The starting design was an 83-residue helical minibinder aimed at an OB domain-containing protein from Archaea. At the outset, it could not be placed on the target with any confidence. All structures and outcomes described here were computed, and none was measured in an experiment.

Target sequence: MAEKNSEENSEEKTVFKRYPFQLAKVSDLSKETKNVAITGIVLSKDSEIQSFIIDDSTGKVNVITNNSTAFGTIEEGKVVRVLGKTWGEGEDIEIQSDLIQDFSKIDFNLYKKTI

Starting design: NFSEEEKLAVMRVLLKILEIAYGNKDLKEFKKELKEAKKVIKKEKGNREEVVQILSSLVEEYVDDEENREILFKIIKEIILSQ

A model of the two together, with the target as the first chain:
Amino acid sequence: MAEKNSEENSEEKTVFKRYPFQLAKVSDLSKETKNVAITGIVLSKDSEIQSFIIDDSTGKVNVITNNSTAFGTIEEGKVVRVLGKTWGEGEDIEIQSDLIQDFSKIDFNLYKKTI
Amino acid sequence: NFSEEEKLAVMRVLLKILEIAYGNKDLKEFKKELKEAKKVIKKEKGNREEVVQILSSLVEEYVDDEENREILFKIIKEIILSQ
Repeated sequence: MAEKNSEENSEEKTVFKRYPFQLAKVSDLSKETKNVAITGIVLSKDSEIQSFIIDDSTGKVNVITNNSTAFGTIEEGKVVRVLGKTWGEGEDIEIQSDLIQDFSKIDFNLYKKTI
Repeated sequence: NFSEEEKLAVMRVLLKILEIAYGNKDLKEFKKELKEAKKVIKKEKGNREEVVQILSSLVEEYVDDEENREILFKIIKEIILSQ
């Protein structure tokens, strides 16, 4: 009899695991948006400091990474998704990220229309 | 092939998948977007099965947690393939 109560057990209610990152637009970034996920096109790279600029159509943001392997996979024109922490304020805001995903399978023109 | 309207509907579902994977646990909004996408997608099951495969591939690629993937697979199939 008690066995049927387990169908509504806590496993179903706790299955969804939360990552700490929020989907965000560059235009909405602020000091308060600390952990973000941003998708954009790589405009440029700076190998001396392992940084790159991405443009998500709402703005441009500089991304700095310590992940040399991920950095080596980045190319201008590639669509990437970065997961990281915001740093700085206003137009000087940057993202510090070691999680950079290849998002080239996504039609970025369609993505822009949707956000 | 899919129309631009159909592609936009699928993209909106993808964005909800990403929100769920990376911070938003609101399955109601996800289900709502799936239902809206179903209305736009041609009613032939071949088209809907293709959409399920596309969405499932994206869930597999971008959602790291196995339990979250299984929940999303189930909901996608249930809503898109109904009727």

Each variant was built on the baseline, the best design up to that point, and compared with it. All mutations were in the binder.

## Variant 1: positions 20 and 58

Ile20Leu + Leu58Tyr ranked better than the starting design and became the baseline. The binder now had a defined position, with Leu20 in helix 1 grazing the target's Phe16 and Tyr58 in helix 3 resting against the target's Ile106. Tyrosine's longer reach and broad ring may have helped cover that hydrophobic side chain, although neither mutation was tried alone.

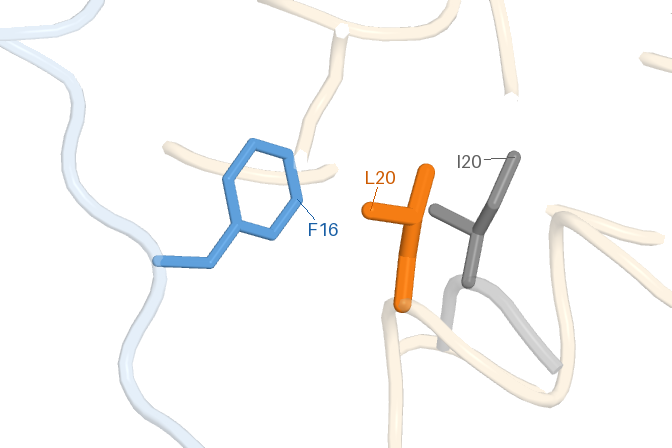
Ile20Leu beside the target's Phe16, with the old side chain in gray, the new one in orange and target residues in blue. These views use one predicted model apiece and draw its polar contacts as dashes; the text follows the consensus of the predictions, so the two can differ.

## Variant 2: positions 22 and 62

Tyr22Phe + Tyr62Gln ranked far worse, and the binder could no longer be placed reliably. Tyr22 in helix 1 had packed against the target's Tyr19, Leu83 and Leu99 and hydrogen-bonded to its Gln101 and, backbone to backbone, its Phe21. Tyr62 in helix 3 had lain on the target's Gln101, Phe103 and Ile106 while bonding to the Asp102 backbone. Phenylalanine lacks the hydroxyl and glutamine lacks the ring, so either loss could have mattered.

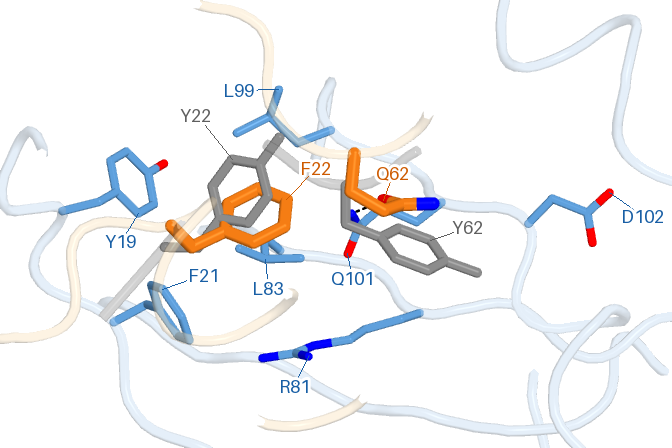
Tyr22Phe + Tyr62Gln among target residues including Tyr19, Phe21, Leu83, Leu99, Gln101 and Asp102.

## Variant 3: positions 11 and 65

With Met11Trp + Asp65Gln, the ranking fell sharply and no dependable pose remained. Met11 in helix 1 had nestled among the target's Ile106, Leu110, Tyr111 and Thr114, whereas the binder's loop residue Asp65 had no lasting contact. A rigid indole may have been too bulky for a site that accommodated flexible methionine, though a cost from Asp65Gln could not be excluded.

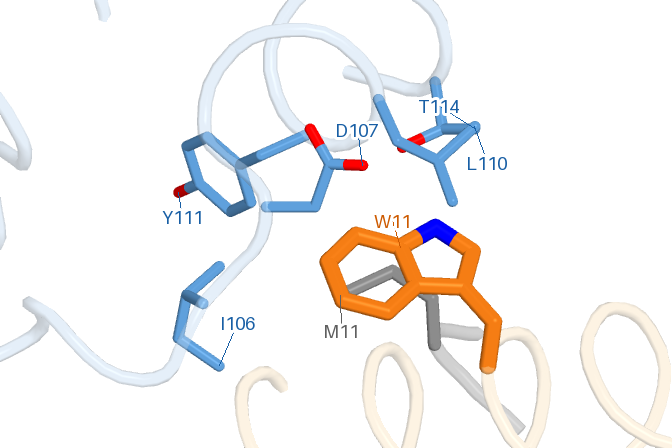
Met11Trp with the target's Ile106, Leu110, Tyr111 and Thr114.

## Variant 4: positions 47 and 71

Asn47Asp + Ile71Phe strengthened the modelled interaction, and both mutations were kept. Loop position 47 had no steady contact before or after. In helix 4, Phe71 reached the target's Val15, making a hydrophobic contact that isoleucine had not. This was a plausible source of the gain, but the pose also shifted, and the binder's Leu27 came off the target's Phe16.

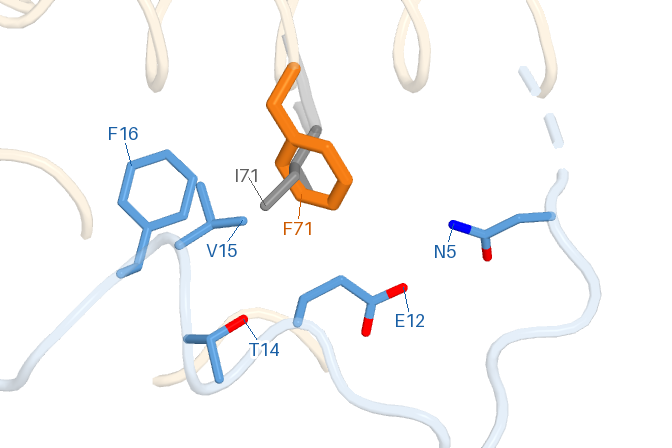
Ile71Phe near the target's Glu12, Thr14, Val15 and Phe16.

## Variant 5: positions 11 and 76

Met11Lys + Ile76Asp ranked far worse and left the binder's placement uncertain. Lysine put a charge where methionine had met the target's largely nonpolar patch around Ile106, Leu110 and Tyr111. Together with the tryptophan result, this suggested a site selective for both size and hydrophobicity. Ile76 in helix 4 had no regular target contact, but aspartate there may also have destabilized the binder's own fold.

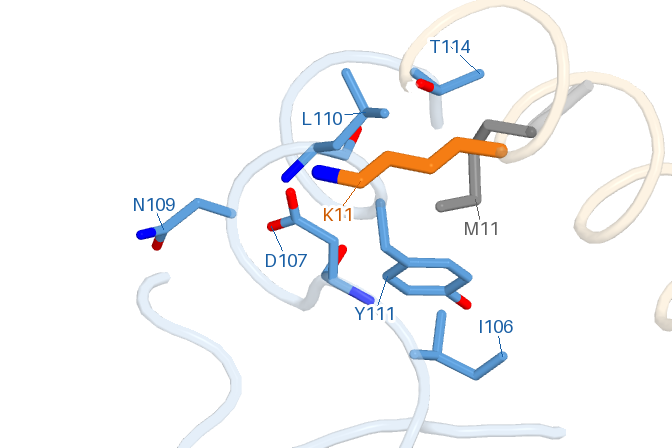
Met11Lys laid onto the earlier design's pose, with the target's Ile106, Leu110, Tyr111 and Thr114.

## Variant 6: positions 35 and 78

Lys35Asp + Glu78Gln made the modelled interaction much weaker. Neither original residue, in helices 2 and 4 respectively, had held a contact with the target. The variant adopted a different pose, in which Gln78 hydrogen-bonded to the backbone of the target's Lys105 and Asp35 remained unengaged. These local contacts did not explain the drop, and the new hydrogen bond was no sign of a better design.

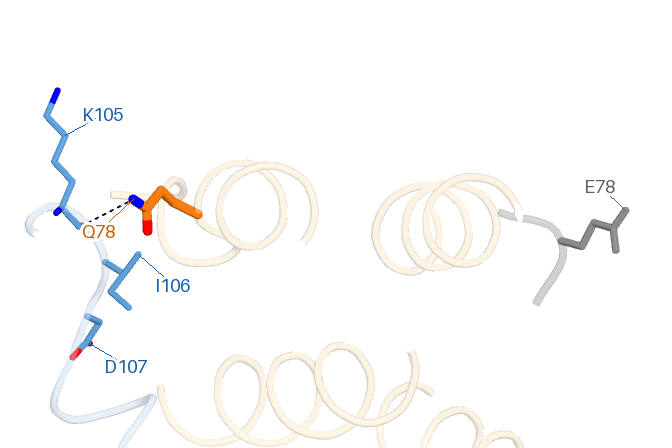
Glu78Gln near the target's Lys105, Ile106 and Asp107, with the old binder laid onto the new pose.

## Variant 7: positions 18 and 55

A large drop in rank followed Leu18Phe + Leu55Tyr, along with the loss of a well-defined pose. Leu18 in helix 1 had sat against the target's Arg81 and Phe103, while Leu55 in helix 3 had no consistent target contact. The larger rings could have crowded the interface at position 18, the binder's own packing at position 55, or both.

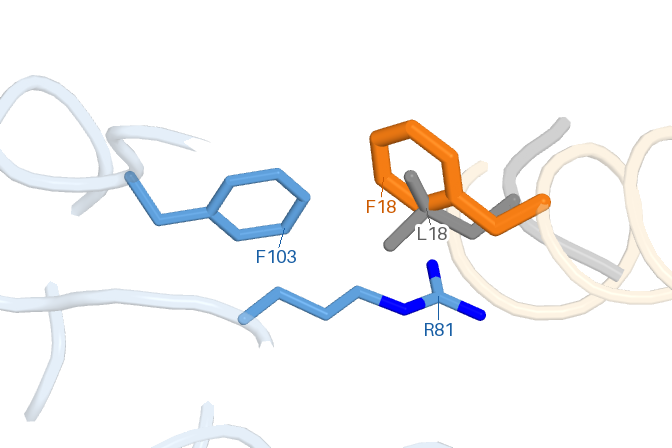
Leu18Phe beside the target's Arg81 and Phe103.

## Variant 8: positions 15 and 19

Leu15Gln + Glu19Asp ranked better and took over as the baseline. Leu15 in helix 1 had packed against the target's Tyr111, Thr114 and Ile115. Glutamine retained the Ile115 contact and hydrogen-bonded to Tyr111, suggesting room for a polar group here. Position 19 stayed unengaged.

The pose shifted as well. The binder's Glu4 formed a salt bridge with the target's Lys113, and its Lys7 and Leu8 met Leu110 and Lys113 respectively, while its Met11 left Thr114. The gain may have reflected this broader reseating of helix 1.

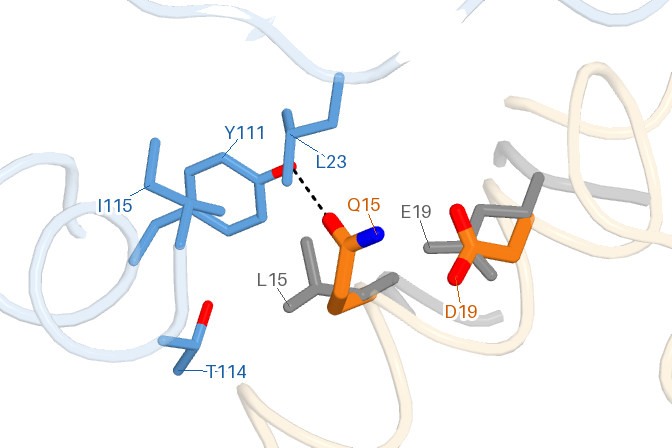
Leu15Gln + Glu19Asp with the target's Leu23, Tyr111, Thr114 and Ile115.

## Variant 9: positions 18 and 65

Leu18Met + Asp65Gln ranked far below the baseline, with no trustworthy pose. The binder's Leu18 had by now been touching the target's Tyr111 as well as Arg81 and Phe103. Since variants with methionine and phenylalanine both fared badly, leucine's compact, branched shape may have mattered beyond its hydrophobicity. However, Asp65Gln had also been part of an earlier steep decline and could have contributed, despite Asp65 having no steady contact.

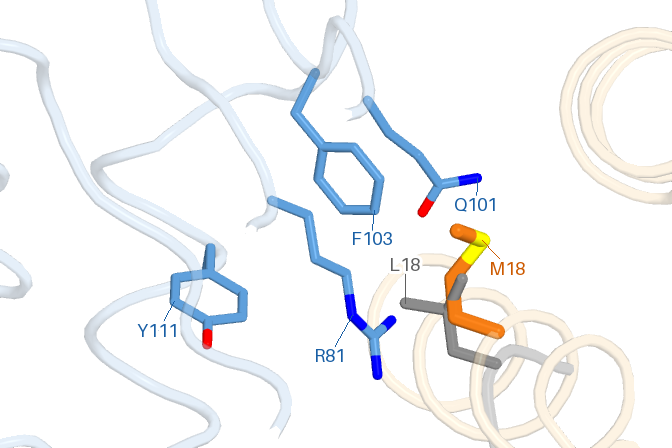
Leu18Met among the target's Arg81, Gln101, Phe103 and Tyr111.

## Variant 10: positions 4 and 21

Under Glu4Ala + Ala21Ser, the modelled interaction weakened greatly and the pose became uncertain. Alanine could not maintain the salt bridge from the binder's Glu4 to the target's Lys113. Further along helix 1, Ala21 had only brushed the target's Phe16 and Lys17, but serine is more polar and less favorable to helices. Either change might have unsettled the interface.

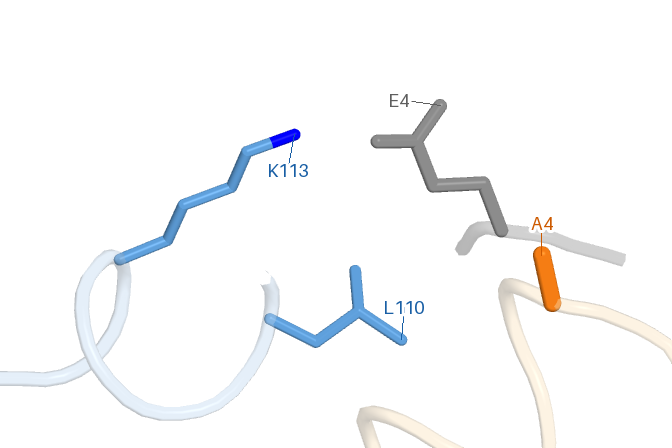
Glu4Ala laid onto the earlier design's pose, near the target's Leu110 and Lys113.

## Variant 11: positions 20 and 25

Leu20Ile + Lys25Pro left the ranking essentially unchanged and was not carried forward. Isoleucine packed against the target's Phe16 as leucine had. In the binder's loop, Pro25 preserved lysine's packing on the target's Phe16, Lys17 and Arg18, but lost its hydrogen bonds to the Phe16 and Lys17 backbone.

Elsewhere, the binder's Gln15, Gly23 and Asn24 gained hydrogen bonds to the target's Thr114, Tyr19 and Arg18 respectively. Its Tyr22 lost the backbone bond to Phe21, and its Tyr62 left Ile106. These gains and losses may have roughly cancelled.

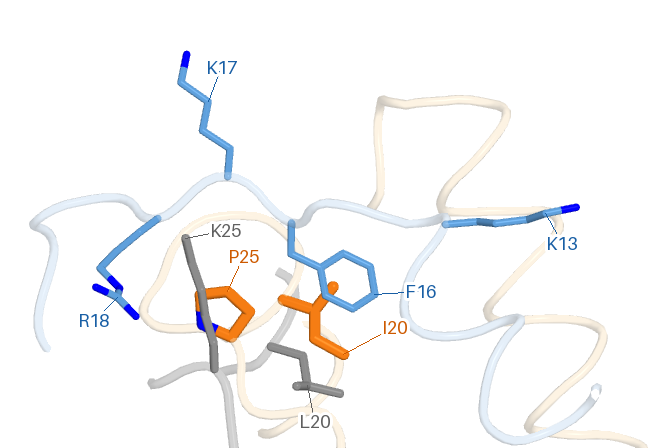
Leu20Ile + Lys25Pro with the target's Lys13, Phe16, Lys17 and Arg18.

## Variant 12: positions 20 and 68

Leu20Ile + Asn68Leu ranked far worse, and the prediction settled on no clear pose. Asn68 in helix 4 had packed against the target's Val15 and Phe16 and hydrogen-bonded to the Val15 backbone, which a leucine side chain cannot do. Because Leu20Ile had been tolerated alongside Lys25Pro, losing the asparagine was the likelier cause.

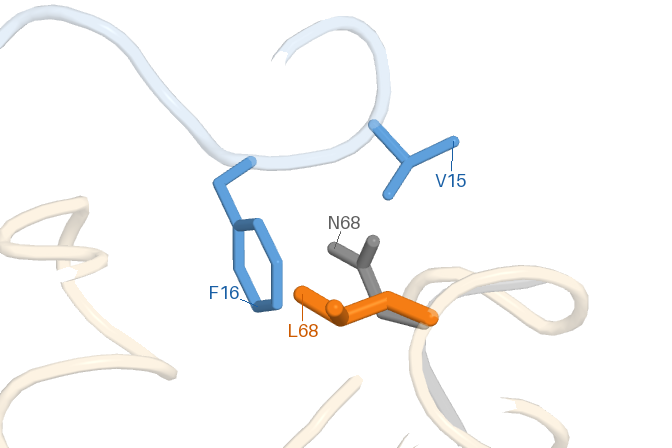
Asn68Leu laid onto the earlier design's pose, beside the target's Val15 and Phe16.

## Variant 13: positions 27 and 68

The modelled interaction got weaker with Leu27Glu + Asn68His. His68 still touched the target's Phe16 but lost both the packing and the backbone bond at Val15, again suggesting that a small amide suited this spot. In helix 2, Leu27 had been resting on the target's Glu12, and glutamate gave up that contact, possibly through charge repulsion. The binder's Leu20 also parted from Phe16.

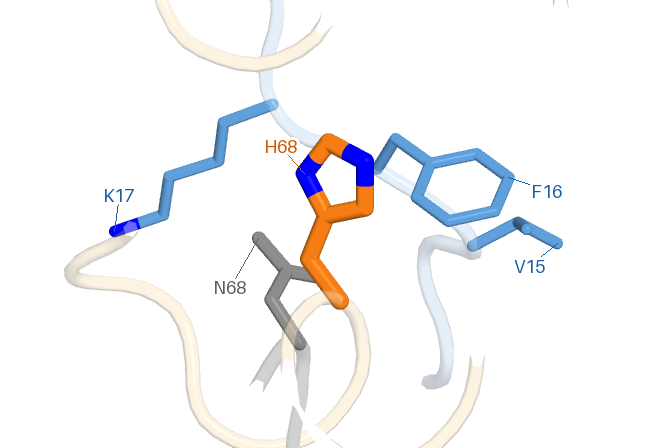
Asn68His near the target's Val15, Phe16 and Lys17.

## Variant 14: positions 2 and 72

Phe2Pro + Leu72Tyr ranked better, and both mutations entered the baseline. Neither position, one at the N-terminus and the other in helix 4, contacted the target steadily before or after. The binder's Asn24 gained a hydrogen bond to the target's Gln22, while its Leu20 and Lys25 lost their packing on Phe16, and its Tyr62 came off Ile106. The contacts offered no clear explanation for the improvement.

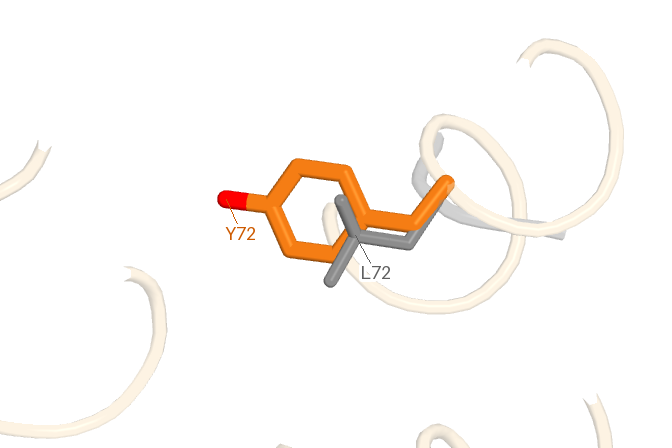
Leu72Tyr, with no target residue close enough to be drawn.

## Variant 15: positions 17 and 27

Ile17Leu + Leu27Ile gave a stronger modelled interaction and was retained. Position 17 in helix 1 remained without a steady contact. Leu27 had none in this baseline either, and Ile27 only skimmed the target's Glu12.

The pose shifted, letting the binder's Gln15 pack against the target's Tyr111, while its Tyr22 and the backbone of its Tyr62 hydrogen-bonded to Gln101. The benefit was therefore probably indirect. The salt bridge from the binder's Glu4 to Lys113 disappeared, so a better rank did not require it in this pose.

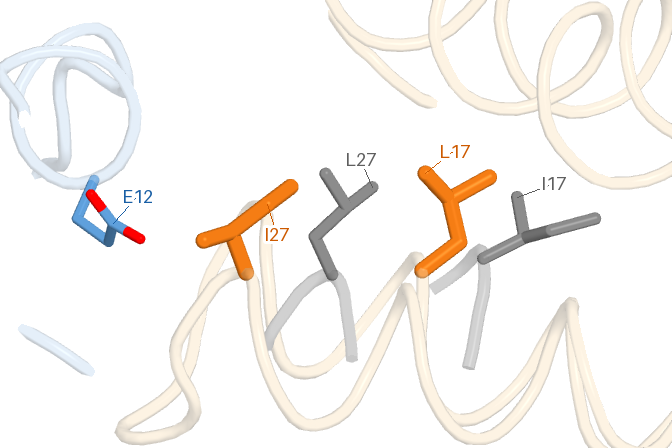
Ile17Leu + Leu27Ile, with the target's Glu12.

## Variant 16: positions 12 and 22

Arg12Ser + Tyr22Ile ranked far worse. In helix 1, Arg12 had packed against the target's Thr114, which the shorter serine hardly reached. Ile22 kept tyrosine's contact with the target's Leu83 but lost Leu99 and the hydrogen bonds to Gln101 and Phe21. As with phenylalanine earlier, the result was consistent with a need for tyrosine's reach and hydroxyl, although neither replacement was isolated.

The pose moved, and the binder's Leu14 and Leu18 left the target's Tyr111 while its Tyr58 left Ile106. New contacts from the binder's Met11 to Thr114, Leu18 backbone to Arg81 and Glu61 to Lys105 evidently did not compensate.

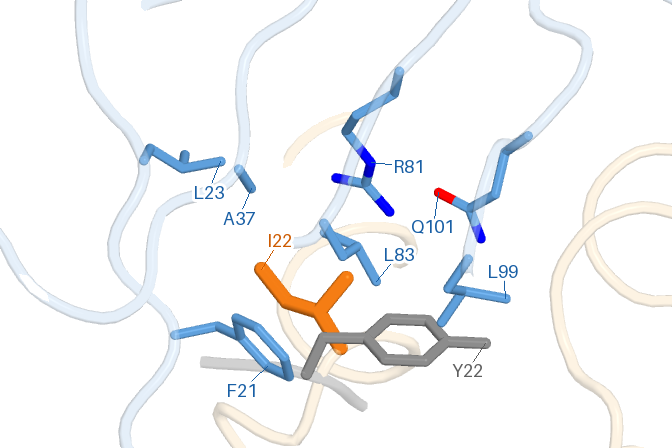
Tyr22Ile among target residues including Phe21, Leu83, Leu99 and Gln101.

## The final design

The best design was variant 15, carrying Phe2Pro + Leu15Gln + Ile17Leu + Glu19Asp + Ile20Leu + Leu27Ile + Asn47Asp + Leu58Tyr + Ile71Phe + Leu72Tyr. It ranked far better than the start, and its interface was predicted with confidence.

Final sequence: NPSEEEKLAVMRVLQKLLDLAYGNKDIKEFKKELKEAKKVIKKEKGDREEVVQILSSYVEEYVDDEENREFYFKIIKEIILSQ

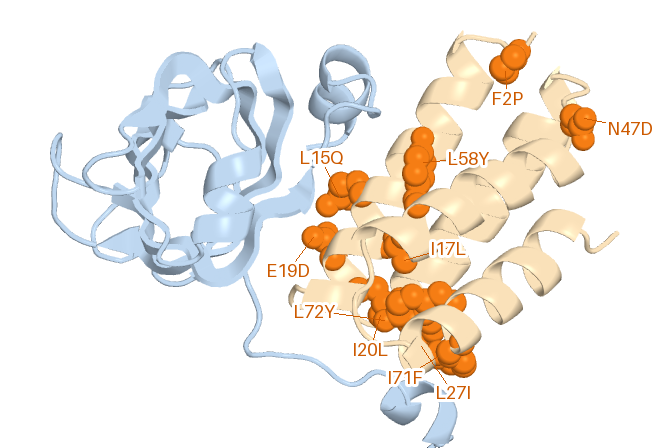
The whole final complex, with the target in pale blue, the binder in pale orange and side chains that differ from the start as orange spheres.

## What the predictions favored

The predictions favored a largely hydrophobic helix 1 face against the target's C-terminal region. Binder residues Leu8, Met11, Leu14 and Leu18 together covered the target's Phe103, Ile106, Leu110 and Tyr111, with methionine and leucine the preferred shapes at positions 11 and 18. The longer polar side chains of the binder's Arg12 and Gln15 packed against Thr114, and its Tyr58 added a ring on Ile106.

At the target's strands, tyrosines supplied both packing and hydrogen bonds. The binder's Tyr22 lay on Leu83 and Leu99 and bonded to Gln101, while its Tyr62 spanned Gln101 to Phe103 and Ile106 and bonded to the Asp102 backbone.

The target's N-terminal stretch suited hydrophobic cover paired with backbone recognition. The binder's Leu20, Phe71 and Tyr72 ended up around Val15. Its small amide Asn68 bonded to the Phe16 backbone, and its own backbone at positions 20, 23 and 25 bonded to Lys17. Salt bridges joined the binder's Lys31 and Asp64 to the target's Glu11 and Arg18 respectively.

The predictions disfavored variants with bulk or charge at binder position 11, or with Leu18, Tyr22, Tyr62 or Asn68 replaced. Since every variant paired two mutations, these preferences remained inferences. Positions without target contacts also called for care, because changes confined to them moved the ranking in both directions.